The target was a YbaK/prolyl-tRNA synthetase associated region from Candidatus Roizmanbacteria, possibly one domain of a larger protein.

Target sequence: MEQSLKTNMLRNGDKFLYNFSMNDIYSILDKLGIAYKKYEHPAVFTVEEAKKLDTGSGSYNKSIFLRNQKESNFYLVLTLGSKRLNLKSLAVFLNDSKLSFTSPEKMMKYLGVTPGSVSVFGLINDVDKVVRVIVDEELLKFDKQGYHPNINTATLIISTEDLKKFLTWTGNKVTYKSL

Starting binder sequence: MKRKFRFFKEVEKLIKGLKPEYRIPITVEVPETGNEDEDYKKAEEEFLKNEDKYDKIAAEFVKEFSQ

Predicted complex (target, then binder):
């Protein structure tokens, strides 16, 4: 194994960290003091493809962006990659109509992502905090979580504690539920 | 009162044809004065002076996240 250690410095209060027409997940993680491991890899579209990369995340999770029938409520569900989500049970829990997958157009509108790149980190683009986050409590059994940095050619591994820190920072409504 | 500045250690590895990169925040606190630029320079000096300490913190993170 080869490795190198580099020192990089980021001044607190540097206004250039805020200049931008689109939010940058890396700048936000830096501001929040969230350490991460980053893998770059070929595009991944399925959970099976993600498993083959063996990034060492400790969990194989997925992010599913759902909407109710009237498109008045939007839900980002974080769960185990192996789990088949019961949308009917979830709709009952949420006291909402039948849930469906959200269109690519709405994925871009609310999360700034394309299909295959849906991620908890897309919440940085939900400036009006429209998206409600549902976290599968089974994810909390793992000490690390892997998520795309809003592109499906990379994966960031962060601690579960830092996932919670990020979610709190976003200001979106978060519900922890055994799914 | 103390002012906080954040610095970063970066590590690269080559594993299974992948090149994982690690980014580890290091928060340094210094006594706050009326001059943020001066406070930053003191924090930077502390960060650079204690390189071995912060290298050890970064190495521990890399070890934990490489398992």
């Amino acid at each position: 194994m080869e490795q190198s250690l580099k020192t990089n410095m980021l001044r607190n209060g540097d206004k250039f960290l805020y200049n931008f027409s689109m939010n940058d997940i890396y700048s936000i993680l830096d501001k929040l003091g969230i350490a991460y491991k980053k893998y770059e890899h070929p595009a991944v579209f399925t959970v099976e493809e993600a498993k083959k990369l063996d990034t060492g995340s400790g969990s194989y999770n997925k992010s599913i962006f759902l909407r109710n029938q009237k498109e008045s409520n939007f839900y980002l569900v974080l769960t185990l990659g192996s789990k088949r989500l019961n949308l009917k049970s979830l709709a009952v829990f949420l006291n909402d109509s039948k849930l469906s997958f959200t269109s690519p157009e709405k994925m871009m509108k609310y999360l700034g992502v394309t299909p295959g790149s849906v991620s908890v980190f897309g919440l940085i683009n939900d400036v009006d905090k429209v998206v409600r986050v549902i976290v599968d409590e089974e994810l909390l059994k793992f000490d690390k979580q892997g998520y795309h940095p809003n592109i499906n050619t990379a994966t960031l591994i962060i601690s579960t504690e830092d996932l919670k820190k990020f979610l709190t920072w976003t200001g979106n409504k978060v519900t922890y539920k055994s799914l | 009162m103390k002012r906080k500045f954040r610095f970063f250690k970066e590590v690269e590895k080559l594993i299974k044809g992948l090149k994982p990169e690690y980014r580890i925040p290091i928060t340094v606190e210094v006594p706050e004065t009326g001059n943020e630029d001066e406070d930053y320079k003191k924090a930077e000096e502390e960060f650079l002076k204690n390189e071995d300490k912060y290298d050890k913190i970064a190495a521990e993170f890399v070890k934990e996240f490489s398992q």

The site centred on the target's Y36–Y39 strand, the preceding G33–A35 loop and helical D30, with K144 and I157 nearby. The binder was a 67-residue minibinder with two strands and two helices. All structures and binding effects here were predicted by computation, and none was measured.

Each trial mutated the incumbent, the best design so far, and only an improvement replaced it. Residues below belong to the binder unless assigned to the target.

## Trial 1

K13Q/S66D was expected to enhance affinity and became the incumbent. In helix 2, S66 had only grazed target K37, whereas D66 formed a salt bridge with it. In strand 1, Q13 gave up the lysine's packing against target Q3. The new charge pair was a plausible source of the gain, though both mutations came together and the pose shifted.

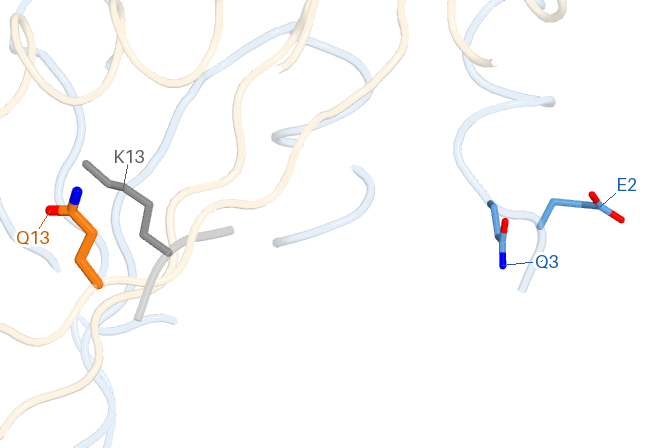
K13Q beside target E2 and Q3, with the old side chain gray, the new one orange and target residues blue. In every panel, a dashed line is a polar contact in that particular model; the description keeps to bonds found in a majority of the models.

## Trial 2

With E10D/E12D, the modelled interface deteriorated. Neither strand 1 position had a steady target contact before or after, so contacts did not explain the loss. Aspartate's poor strand propensity might have mattered.

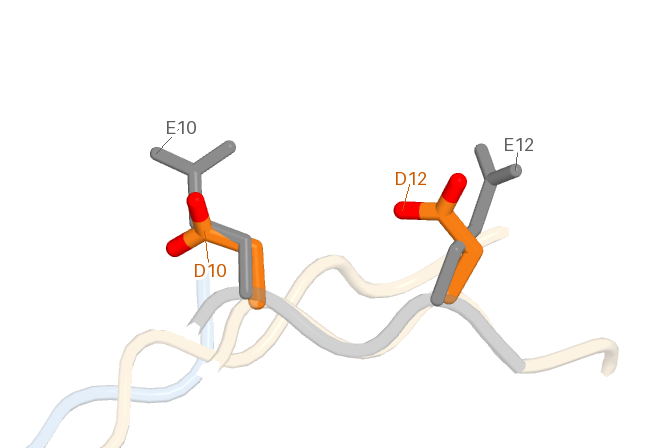
E10D/E12D, with no target residue close enough to draw.

## Trial 3

I15N/P20E improved the modelled interface, and both mutations were carried forward. In strand 2, P20 had packed against target K37 and Y39. E20 kept the K37 packing, added a salt bridge to it and hydrogen-bonded to target T55. Position 15, in strand 1, merely traded a light touch on target Y39 for one on T55. The glutamate seemed the likelier contributor, although the pose shifted and K16 lost its salt bridge to target D54.

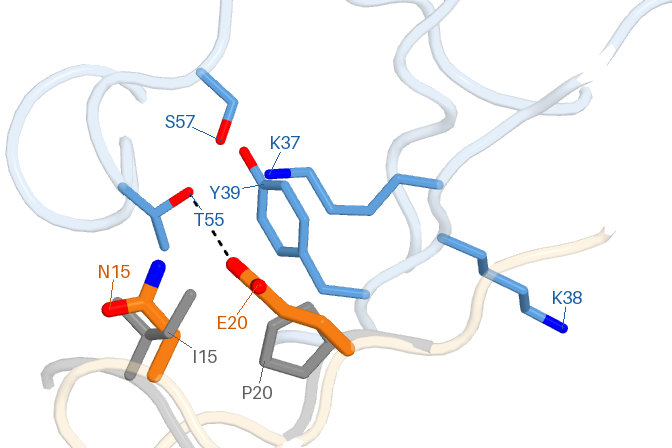
P20E and I15N with target K37, K38, Y39, T55 and S57.

## Trial 4

R23M/F61I was expected to reduce affinity sharply. M23 kept strand 2's backbone hydrogen bonding to target Y36 but lost the arginine's packing and salt bridge with target D30. In helix 2, I61 lacked the phenylalanine's contact with target A35. Either loss could have been responsible.

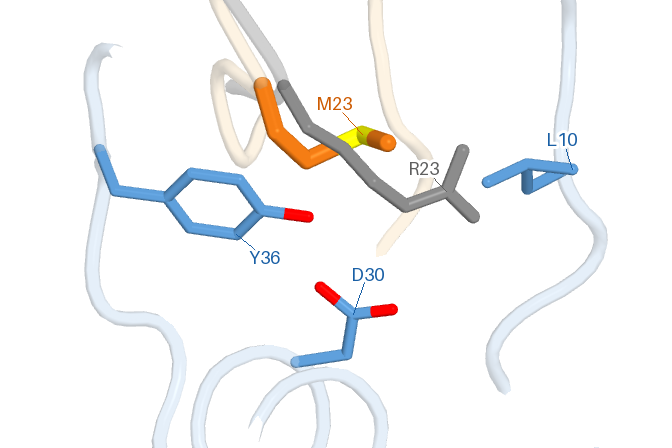
R23M with target L10, D30 and Y36, the old binder overlaid on the new pose.

## Trial 5

R3Y/Y40F gave a poorer modelled interface. Position 3, in strand 1, remained without a steady contact, while F40, in helix 1, gained packing against target R11. These contacts offered no reason for the decline.

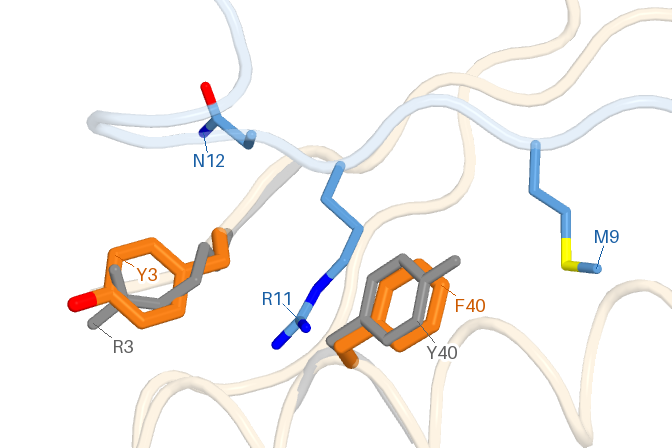
Y40F and R3Y with target M9, R11 and N12, the old binder overlaid on the new pose.

## Trial 6

Under Y22D/L48K the modelled interface deteriorated severely, and the binder could not be placed with confidence. Y22, in strand 2, had packed against target K37, while L48, in helix 1, had no steady target contact. Removing two hydrophobic side chains might have disturbed the interface or the binder's fold, but the new contacts were unknown.

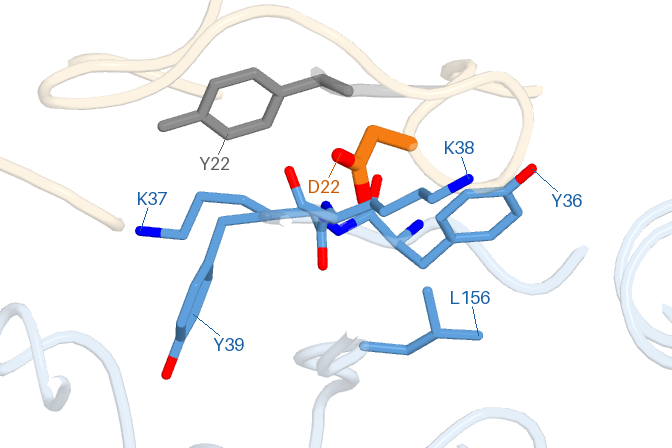
Y22D with target Y36–Y39 and L156, the variant overlaid on the earlier design's pose.

## Trial 7

A large reduction in affinity was expected from P25M/E36F. In strand 2, P25 had lain against target G33, I34 and A35, whereas M25 touched target D30 and G33. In helix 1, position 36 went from brushing target R11 to packing on target K15. The compact proline may have fitted the loop better than a flexible chain.

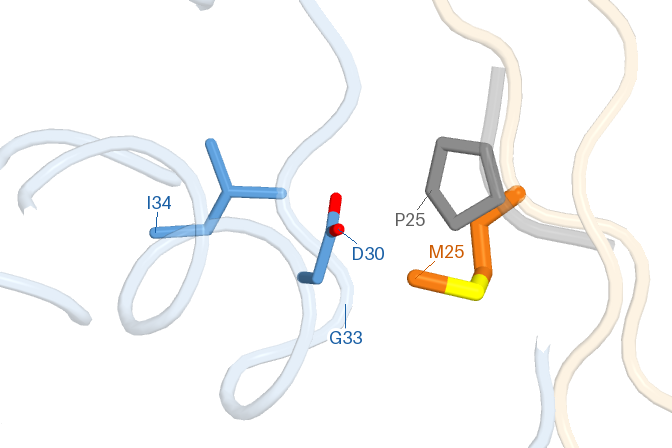
P25M with target D30, G33 and I34, the old binder overlaid on the new pose.

## Trial 8

R23Y/F61M made the modelled interface much worse. In a shifted pose, Y23 kept the backbone pairing and packed against target Y36 and K38, but had no charge to offer target D30. M61 made no steady contact. As in trial 4, the salt bridge and the packing on target A35 vanished together, leaving their effects inseparable.

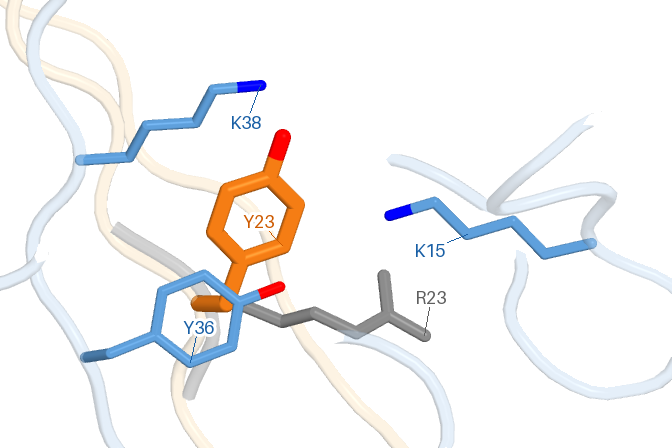
R23Y with target K15, Y36 and K38, the old binder overlaid on the new pose.

## Trial 9

K9D/E20D was expected to reduce affinity greatly. D20 retained the salt bridge to target K37 but lost the hydrogen bond to target T55, suggesting that glutamate's extra reach mattered. However, D9, which newly grazed target K6 and N8, could also have unsettled strand 1.

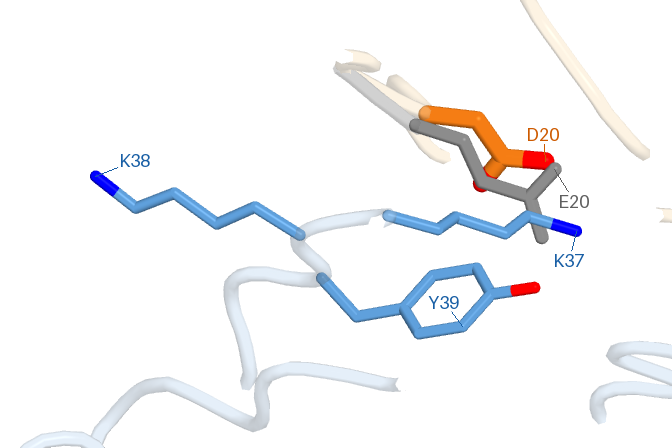
E20D with target K37, K38 and Y39, the old binder overlaid on the new pose.

## Trial 10

R6L/F47T left expected affinity about the same, so the incumbent stayed. In strand 1, L6 exchanged the arginine's hydrogen bond to the target K31 backbone and its packing on target G33 for glancing contacts. T47, in helix 1, brushed target L5 and T7. The pose shifted, and a new salt bridge from E10 to target K6 may have compensated.

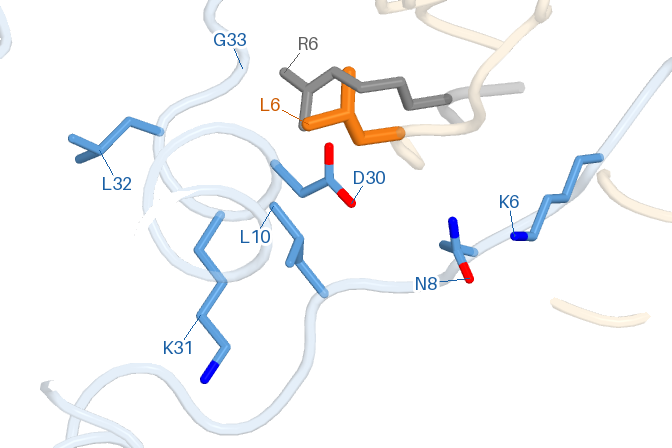
R6L with target K6, N8, L10 and D30–G33.

## Trial 11

The modelled interface deteriorated with E20K/E36L. K20 packed against target K37 and Y39, but put like charges together where the salt bridge had been and lost the bond to target T55. L36 dropped a faint contact with target R11. Repulsion and the lost polar contacts probably contributed.

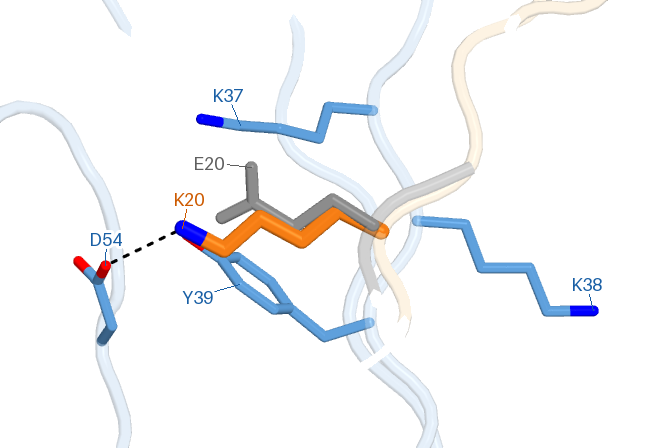
E20K with target K37, K38, Y39 and D54, the old binder overlaid on the new pose.

## Trial 12

E44K/F65Y was expected to reduce affinity. In helix 2, Y65 kept the packing on target K37, K144 and I157 and hydrogen-bonded to the target S159 backbone, while its own backbone bond moved from target K144 to K37. K44, in helix 1, gained contact with target M9. E21 also came near the like-charged target E40, a possible offset to these additions.

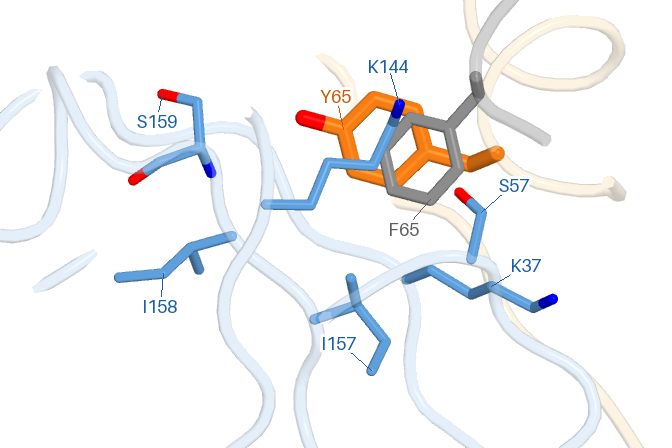
F65Y with target K37, S57, K144 and I157–S159.

## Trial 13

For R6K/P25F, expected affinity fell. K6 lost the arginine's contacts and sat near the positive target K165. F25 kept the proline's loop contacts and added target D30, but F8 lost its packing on that residue and E20 its bond to target T55. Repulsion or displacement by the larger ring could have been the cause.

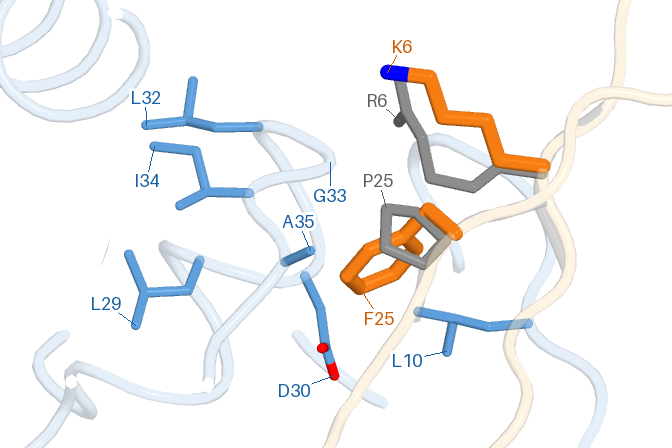
P25F and R6K with target L10, L29, D30 and L32–A35, the old binder overlaid on the new pose.

## Trial 14

F8R/Y40I caused a marked deterioration of the modelled interface. In strand 1, R8 kept the packing on target D30, formed a salt bridge with it and paired with the target N8 backbone. I40 gained contact with target M9 and R11. In the shifted pose, however, R23 lost target D30 and E20 its bond to target T55. The new arginine appeared to displace an existing charge pair.

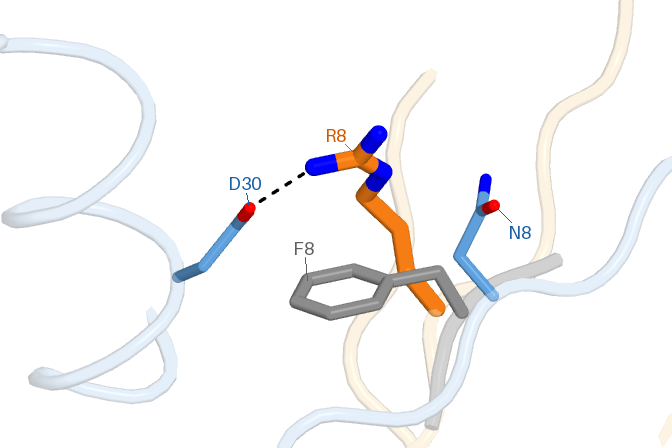
F8R with target N8 and D30, the old binder overlaid on the new pose.

## Trial 15

F5Y/N15H left the modelled interface essentially unchanged and was not adopted. Y5 just reached target N12, and H15 grazed target T55 as the asparagine had. Both strand 1 positions seemed peripheral.

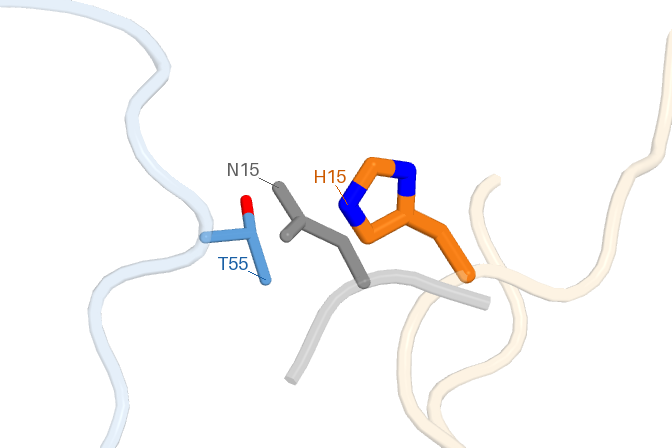
N15H beside target T55.

## Trial 16

Y40F/F65Y was expected to reduce affinity substantially. F40 again packed on target R11. Y65 kept the ring packing and again moved its backbone bond from target K144 to K37, this time without bonding to target S159. The pose shifted and E21 approached target E40, as in trial 12, hinting that tyrosine seated the binder less favorably.

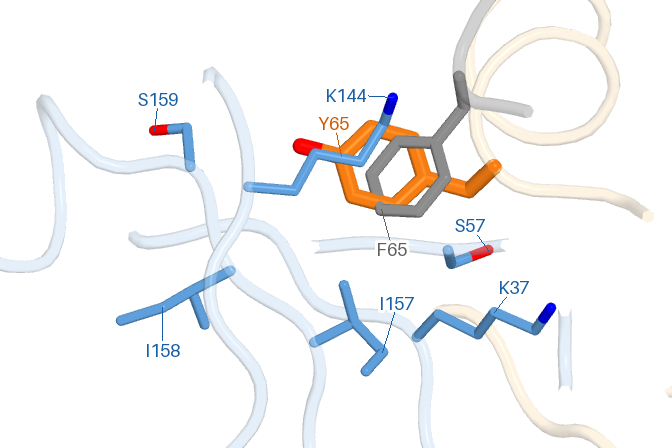
F65Y with target K37, S57, K144 and I157–S159.

## Trial 17

After L18F/F61N, the modelled interface deteriorated heavily. In strand 2, F18 turned the leucine's scattered light contacts into packing on target L53. N61 lost contact with target A35, as isoleucine and methionine had. The repetition suggested a need for phenylalanine here, although position 61 was never mutated alone.

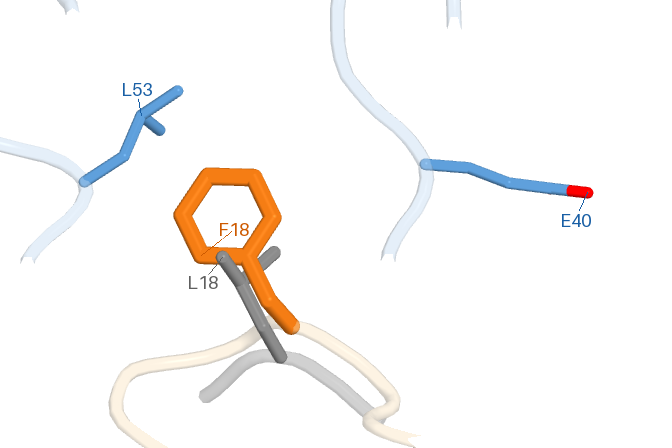
L18F with target E40 and L53, the old binder overlaid on the new pose.

## Trial 18

K4N/P25L brought a steep drop in expected affinity. Position 4, in strand 1, had no steady contact either way. L25 touched only target G33, and R6 lost its contacts with target K31 and G33. Like methionine, leucine seemed to cover the loop poorly.

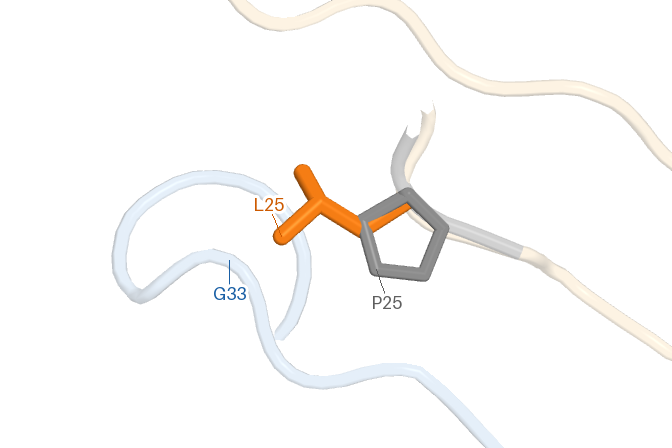
P25L beside target G33, the old binder overlaid on the new pose.

## The final design

The best design came from trial 3 and carried K13Q/I15N/P20E/S66D. Its modelled interface was confident and far better than the starting one.

Final binder sequence: MKRKFRFFKEVEQLNKGLKEEYRIPITVEVPETGNEDEDYKKAEEEFLKNEDKYDKIAAEFVKEFDQ

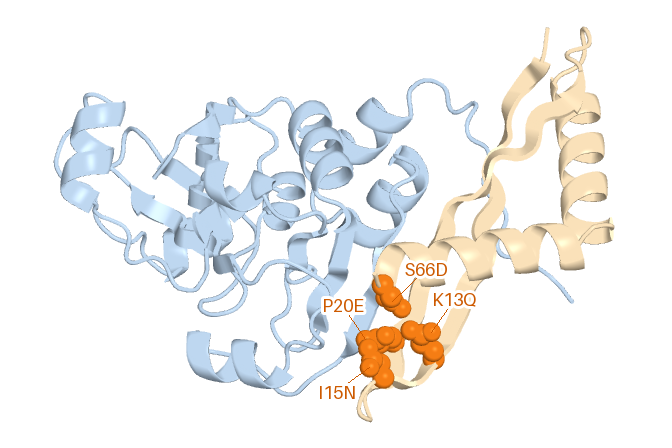
The final complex, target pale blue and binder pale orange, with side chains that differ from the start as orange spheres.

## What the target wants

The predictions favored a strand paired edge to edge with the target, through backbone hydrogen bonds from E21 to target K38 and from R23 to target Y36. They favored acids at positions 20 and 66 around target K37, with glutamate at 20 also reaching target T55, and arginine at 23 facing target D30.

Packing came from aromatic rings: F8 on target D30, Y22 on target K37, F61 on target A35, and F65 on target K37, K144 and I157. Compact P25 suited the target's G33–A35 loop. R6 bonded to the target K31 backbone but appeared replaceable in one shifted pose.

The predictions disfavored lysine or the shorter aspartate at 20, a competing arginine at 8, larger side chains at 25, tyrosine at 65, and the tested replacements of Y22, R23 and F61. Extra contacts from helix 1 brought no evident benefit. Because every trial changed two positions, these individual preferences remained inferences.